Engineer: The target is lactoylglutathione lyase from Fluviispira: MYKAFFVSLPVKDLEKSKEFFSKLGFSFEPIYTYANALCMVIGKNCYVMLINEPVFNKIVVKEICDPFTFKESYVSISVSSKAEVDNYIKKATKLGATEHQHLLDKNDYSFMYVKGFSDLDGHLWMISFFQ

The starting antibody Fv, with each chain numbered sequentially, is: VH: QVQLVESGGGVVQPGGSLRLSCAASGFDFSFAEMHWVRQVPGKGLEWVAIIYAIIFLIYYADSVQGRFTISRDNSKKTLFLRMNSLRAEDTAVYYCAKNTPETGGLAYWGQGTLVTVSS VL: DIQMTQSPSTLSASVGDRVTITCRASQGIYSSLAWYQQKPGKAPKLLIYKASNLNSGVPSRFSGSGSGTEFTLTITSLQPEDFATYYCQQYYDNYTFGQGTKVEIK

The predicted pose of the binder on its target:
């Protein structure tokens, strides 16, 4: 059993990302937060680090690709109802995110309901409800 | 209260070495992002080095890369700057500094310690 | 490296004056900018962070504005204790300081 899980994502404007995810309903862990990196709480001992691009680049020692054009991964979060999924997408879109257009009307399968958005930096988030 | 107290400055010849220390108190040092900043007397400020805690990253200003080493001892709440191959242009007051979780700016500074490199 | 250019380098003013100092970044830094005050023989004091946020304990006559590449520090009514050197600093990449602006008594 691992003590904690962290995924790090590069962001261009850390303050706008903080505002976006705060208004979307996420909280932050102050003890793991730095000038150029924010620790966003996903669950118990589960975090997403939002790191500005210059600091992220120094860590990975590779060029950061354009997330609007290229994908390596996406983040999935499960929630408690279909209404909660829809509410996340509605709030994200109102805050400047782009709804993910590849999901068909048939995404309401008997075992799963899922929708997605691309955040302000182009990272893909999938919000799902498992019945 | 956050306090930062530098020590270890002094006079050294070119090519010599010094180790600066910064004693820290009043905050959780083990998770803090810590900095060294220097200032040539009568001149402007120059950032020197940073060490993170959770993010495993250390990096330096180009002017000191390869000669200076930043390090920390979390159990003693102490930040260090080991300076090797010292040059005349390294003569400066050296400050230990930190930001806060809410700010990117360096909210806390020590009093500084003077390093003089001369023959 | 991101270069920070302050203007003016020196500014003469009287108590009560409105003082404006500008800072230009060589590339976009969003709002990752701080302003410091420094008096001779003392460590710098953080005035403004995130371009416009007043640090705790800093008088309200100080204010900051700007984003991207252009930033301004304003003192609305200069006081005797405000004669000092002021620095901007970007902290988006490598923590570059401006060269400083000395505010002197006229």
């Amino acid at each position: 059993m691992y003590k904690a899980f962290f995924v790090s994502l590069p962001v261009k404007d850390l303050e706008k990302s903080k505002e976006f995810f705060s208004k979307l309903g996420f909280s932050f862990e102050p003890i793991y937060t730095y000038a150029n990196a924010l620790c966003m709480v996903i669950g118990k001992n589960c975090y997403v680090m939002l790191i500005n691009e210059p600091v992220f680049n120094k860590i990975v020692v590779k060029e950061i690709c354009d997330p609007f054009t290229f994908k390596e991964s996406y983040v999935s979060i499960s929630v408690s109802s279909k209404a909660e999924v829809d509410n996340y997408i509605k709030k994200a879109t109102k805050l400047g995110a782009t709804e993910h257009q590849h999901l068909l009307d048939k995404n309401d399968y008997s075992f799963m309901y899922v929708k997605g958005f691309s955040d302000l930096d182009g990272h893909l988030w999938m919000i799902s409800f498992f019945q | 209260q956050v306090q930062l107290v530098e020590s270890g400055g002094g006079v050294v010849q070119p090519g010599g070495s010094l180790r600066l220390s910064c004693a820290a108190s009043g905050f959780d040092f083990s998770f803090a992002e810590m900095h060294w900043v220097r200032q040539v007397p009568g001149k402007g400020l120059e950032w020197v080095a940073i060490i993170y805690a959770i993010i495993f990253l250390i990096y330096y200003a180009d002017s000191v890369q390869g000669r200076f080493t930043i390090s920390r001892d979390n159990s003693k709440k102490t930040l260090f700057l080991r300076m090797n191959s010292l040059r005349a242009e390294d003569t400066a007051v050296y400050y230990c500094a930190k930001n806060t979780p809410e700010t990117g700016g360096l909210a806390y500074w020590g009093q500084g310690t003077l390093v003089t490199v001369s023959s | 490296d991101i270069q920070m250019t302050q203007s003016p380098s020196t500014l003469s003013a009287s108590v009560g004056d409105r003082v404006t100092i500008t800072c230009r970044a060589s590339q976009g830094i969003y709002s990752s900018l701080a302003w410091y005050q420094q008096k001779p023989g003392k460590a710098p004091k953080l005035l403004i962070y995130k371009a416009s946020n007043l640090n705790s304990g800093v008088p309200s006559r100080f204010s900051g504005s700007g984003s991207g590449t252009e930033f301004t520090l304003t003192i609305t009514s200069l006081q005797p204790e405000d004669f000092a050197t002021y620095y901007c600093q970007q902290y988006y990449d490598n923590y570059t300081f401006g060269q400083g602006t000395k505010v002197e008594i006229k």

Analyst: All structures and binding outcomes here are computed predictions, with no experimental support.

Engineer: How does the first mutant fare, with VH p.Glu33Asn/p.Tyr59Arg in CDR-H1 and CDR-H2, and VL p.Tyr92Phe in CDR-L3?

Analyst: It is predicted to impair binding severely. In the parent sequence, VH Glu33 touches target Tyr34 and hydrogen-bonds to the target Ala35 backbone, VH Tyr59 rests against target Lys58, and VL Tyr92 meets target Asn52 and Pro54. The mutant cannot be placed reliably. Arginine might repel the lysine, but no single replacement can be blamed.

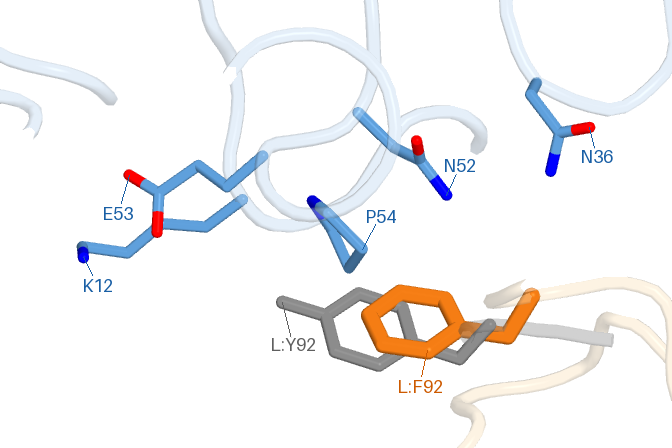
VL p.Tyr92Phe near target Asn52 and Pro54, with the old side chain gray, the new one orange and target residues blue. In every panel, a dashed line is a polar contact in that particular model; the text goes by what most predictions agree on, which may be fewer bonds.

Engineer: What about VH p.Ala53Thr in CDR-H2?

Analyst: It is predicted to be tolerated, without benefit. Alanine grazes target Tyr34, whereas threonine hydrogen-bonds to it, perhaps only repaying the cost of displacing water. Neutral replacements like this are not carried forward.

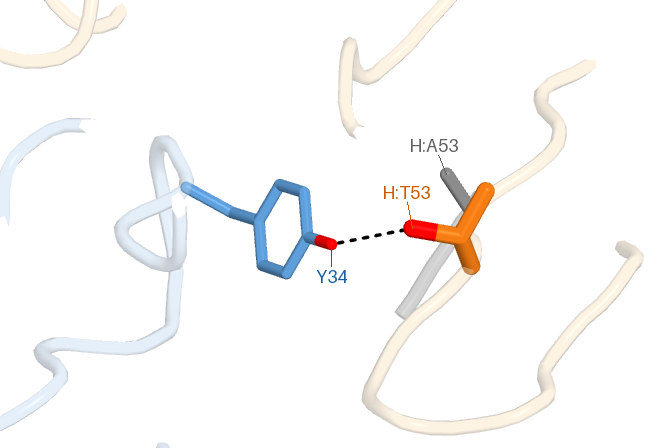
VH p.Ala53Thr beside target Tyr34.

Engineer: And VH p.Tyr52Phe/p.Pro101Asn in CDR-H2 and CDR-H3, with VL p.Tyr30Asp in CDR-L1?

Analyst: That mutant underperforms in silico. VH Phe52 still meets target Tyr34, and VH position 101 remains peripheral, but VH Glu33 loses its hydrogen bond. VL Asp30 gives up tyrosine's packing against target Lys12 and Asp13, possibly repelled by the latter. The individual effects cannot be separated.

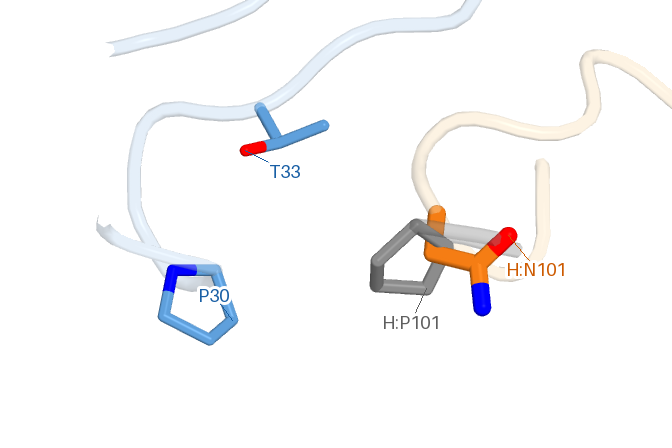
VH p.Pro101Asn near target Pro30 and Thr33.

Engineer: What does VH p.Tyr59Asn do?

Analyst: It is computed to be neutral. Asparagine still lies against target Lys58, so the ring seems dispensable, although VL Asn94 and VL Tyr95 lose hydrogen bonds to the target.

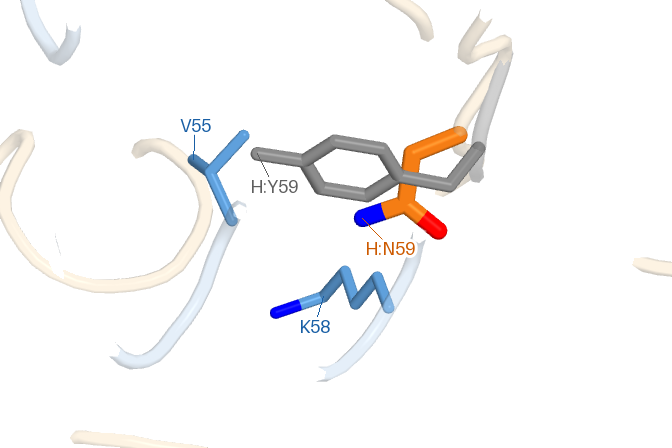
VH p.Tyr59Asn with target Val55 and Lys58.

Engineer: And VH p.Phe31Leu in CDR-H1?

Analyst: Predicted binding is essentially unchanged. Leucine preserves both the packing against target Ile31 and Tyr32 and the backbone hydrogen bond to target Tyr34, suggesting that an aliphatic side chain suffices.

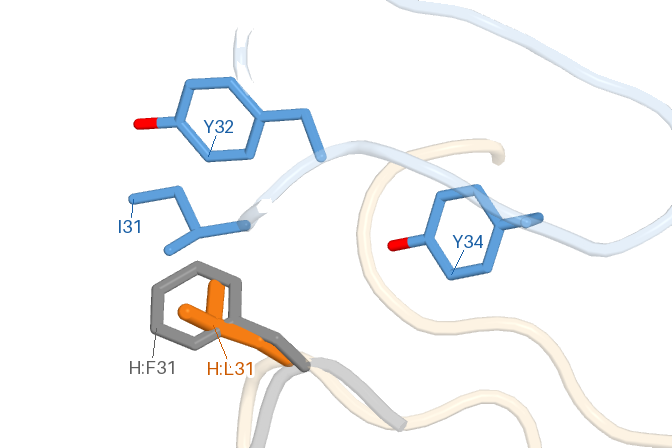
VH p.Phe31Leu with target Ile31, Tyr32 and Tyr34.

Engineer: How does VL p.Asp93Ser in CDR-L3 compare?

Analyst: It is predicted to destabilize the complex. Serine still touches target Pro54 but, being uncharged, cannot keep aspartate's salt bridge to target Lys58. That loss is the likely cause.

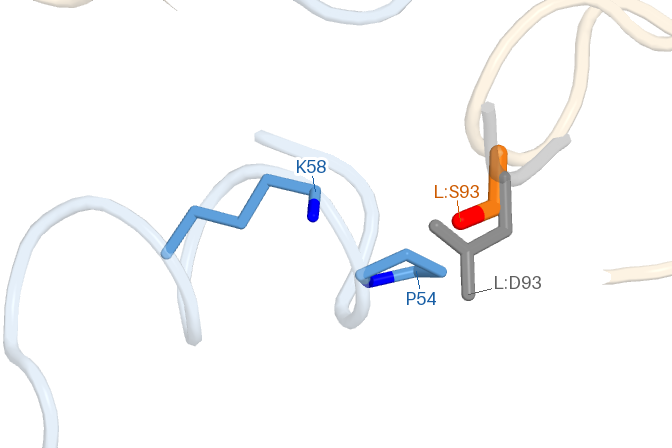
VL p.Asp93Ser near target Pro54 and Lys58.

Engineer: What happens with VL p.Ile29Val in CDR-L1?

Analyst: It performs like the parent sequence in silico. Neither side chain makes lasting contact with the target, so removing a carbon probably matters little.

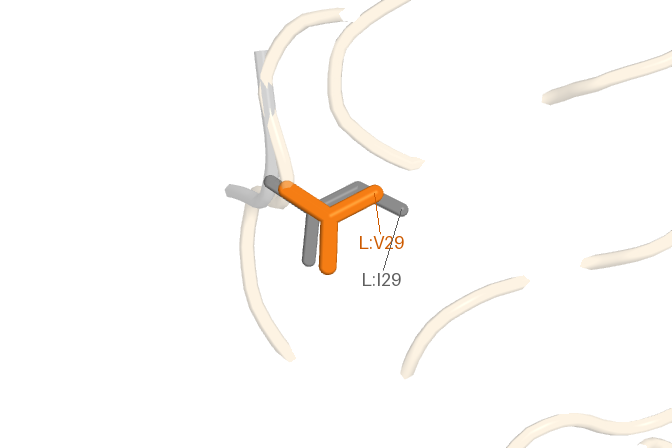
VL p.Ile29Val, with no target residue close enough to draw.

Engineer: And VL p.Tyr91Arg in CDR-L3?

Analyst: The replacement is predicted to be tolerated, with no gain. This position hydrogen-bonds to target Asn36 through its backbone, which arginine does too.

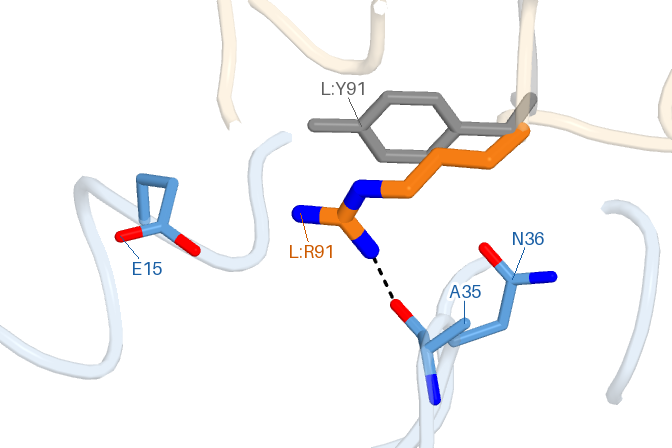
VL p.Tyr91Arg with target Glu15, Ala35 and Asn36.

Engineer: What about VL p.Lys50Tyr in CDR-L2?

Analyst: It makes little computed difference. Tyrosine stays against target Glu15, giving up lysine's salt bridge there while removing a positive charge near target Lys18. The lost attraction and relieved repulsion may cancel.

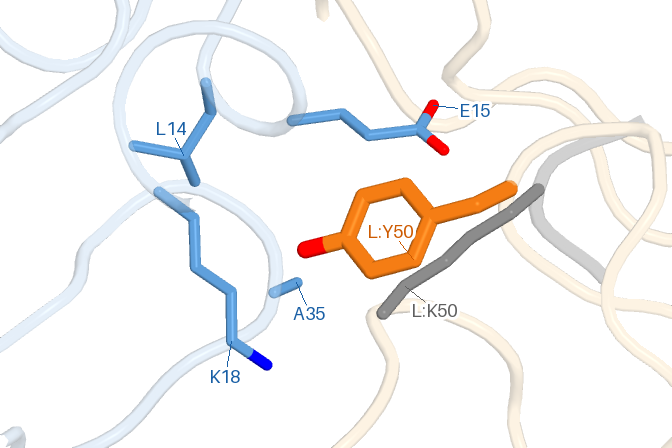
VL p.Lys50Tyr near target Glu15 and Lys18.

Engineer: How does VH p.Gly104Arg in CDR-H3 fare?

Analyst: It is predicted to improve binding, and this mutant becomes the parent sequence. Glycine only brushes target Ala35, whereas arginine lies along target Ala35 and Leu38 and forms a salt bridge with target Glu15. Its reach and charge apparently outweigh the proximity of target Lys18. Elsewhere, VH Tyr52 gains a hydrogen bond to target Asn36, and VL Tyr91 settles against target Ala35.

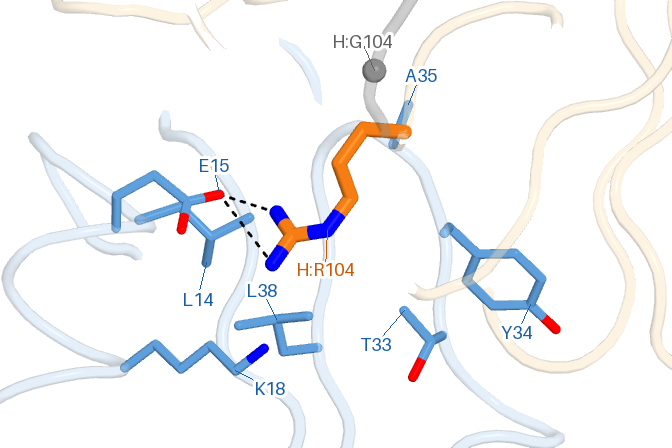
VH p.Gly104Arg with target Glu15, Lys18, Ala35 and Leu38.

Engineer: On that background, what of VH p.Phe31Met/p.Tyr59Trp with VL p.Tyr30Ala?

Analyst: The combination is computed to be unfavorable. VH Met31 retains phenylalanine's contacts, and VH Trp59 adds target Val55. However, VL Ala30 no longer reaches target Lys12, and the salt bridge between VL Asp93 and target Lys58 disappears. Both losses echo earlier mutants, though neither is isolated here.

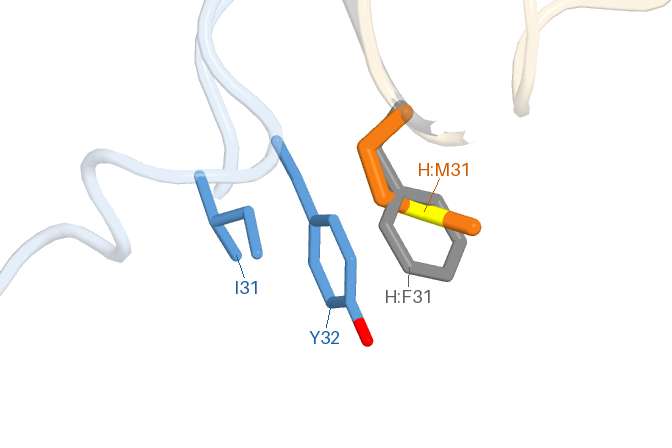
VH p.Phe31Met beside target Ile31 and Tyr32.

Engineer: And VL p.Tyr91Arg on the current parent sequence?

Analyst: This time it is predicted to be damaging. The backbone hydrogen bond survives, but arginine forfeits the packing against target Ala35 that tyrosine acquires alongside VH Arg104. VH Tyr52 and VL Tyr92 also lose hydrogen bonds, to target Asn36 and Lys12 respectively. The same replacement seemingly costs more once there is more to disrupt.

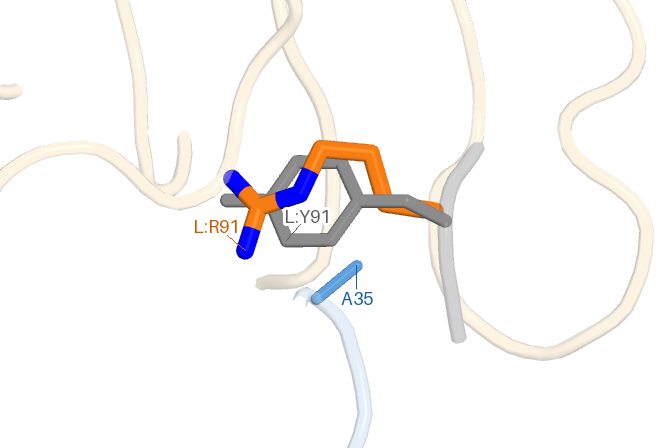
VL p.Tyr91Arg beside target Ala35.

Engineer: What does VH p.Leu57Glu in CDR-H2 do?

Analyst: It is predicted to destabilize the complex greatly. Leucine nestles against target Lys58 and Ile59, while the mutant has no dependable bound arrangement to inspect. Burying a carboxylate against nonpolar atoms is plausibly too costly, even with a lysine nearby.

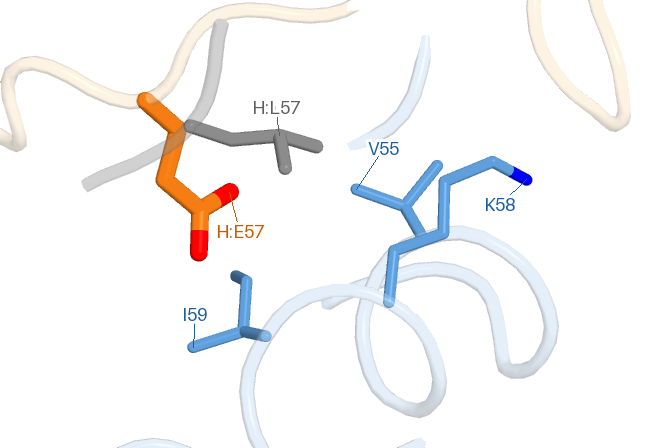
VH p.Leu57Glu overlaid on the parent sequence's pose, with target Val55, Lys58 and Ile59.

Engineer: How about VH p.Ile55Leu/p.Thr100Asp in CDR-H2 and CDR-H3, with VL p.Tyr95Phe in CDR-L3?

Analyst: This mutant outperforms the parent sequence in silico, and all three replacements carry forward. VH Leu55 keeps target Tyr34 but loses target Ile51, VL Phe95 still touches target Ala35, and VH position 100 has no persistent target contact before or after. Those contacts do not explain the gain. It may be indirect: VH Arg104 now also lies against target Thr33 and Tyr34, hydrogen-bonds to the target Ala35 backbone and sits clear of target Lys18. No one replacement can take the credit.

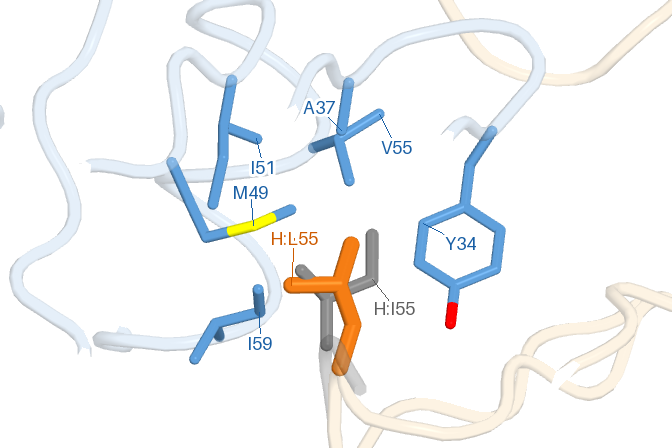
VH p.Ile55Leu with target Tyr34, Met49, Ile51 and Ile59.

Engineer: And VH p.Ile54Gly in CDR-H2?

Analyst: It is predicted to impair binding. Isoleucine fits against target Phe6, Tyr32, Tyr34 and Met49, whereas glycine keeps only the backbone hydrogen bond to target Tyr34. Uncovering that hydrophobic patch probably explains the result, perhaps together with a looser loop.

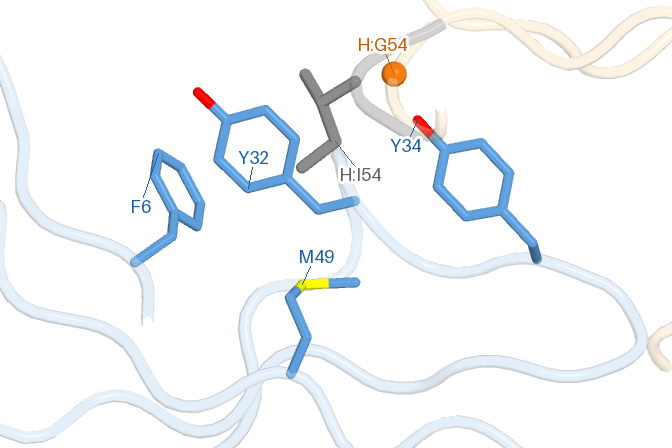
VH p.Ile54Gly with target Phe6, Tyr32, Tyr34 and Met49.

Engineer: Which design is best overall?

Analyst: The one carrying VH p.Ile55Leu/p.Thr100Asp/p.Gly104Arg and VL p.Tyr95Phe. It far outperforms the starting design in silico, with moderate confidence in its modelled interface. Its sequence is: VH: QVQLVESGGGVVQPGGSLRLSCAASGFDFSFAEMHWVRQVPGKGLEWVAIIYAILFLIYYADSVQGRFTISRDNSKKTLFLRMNSLRAEDTAVYYCAKNDPETRGLAYWGQGTLVTVSS VL: DIQMTQSPSTLSASVGDRVTITCRASQGIYSSLAWYQQKPGKAPKLLIYKASNLNSGVPSRFSGSGSGTEFTLTITSLQPEDFATYYCQQYYDNFTFGQGTKVEIK

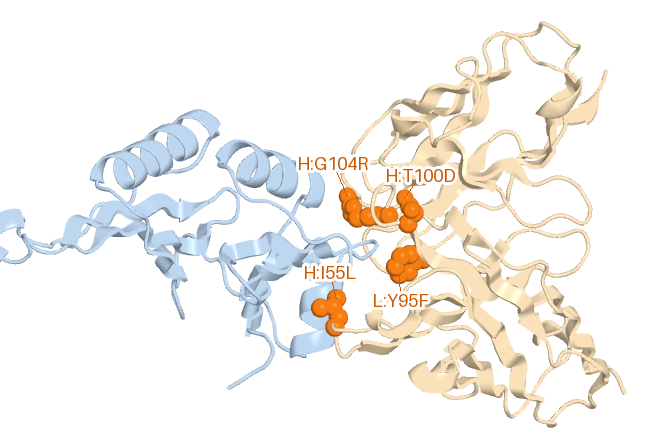
The final complex, with the target pale blue, the binder pale orange and side chains that differ from the start as orange spheres.

Engineer: What does this target want from a binder?

Analyst: The predictions favor nonpolar packing flanked by salt bridges. That means hydrophobic bulk at VH position 54 for the patch around target Tyr34, and at VH position 57 against target Lys58 and Ile59. It also means a long, positive side chain at VH position 104 for target Glu15, and an acidic one at VL position 93 for target Lys58. With VH Arg104 present, tyrosine is preferred over arginine at VL position 91.

VH Glu33 and VL Tyr30 look worth keeping, though that evidence comes from combined replacements. On the starting background, VH position 31 accepts leucine and VH position 59 accepts asparagine. The predictions argue against stripping or charging the hydrophobic CDR-H2 side chains, and against breaking the salt bridge to target Lys58.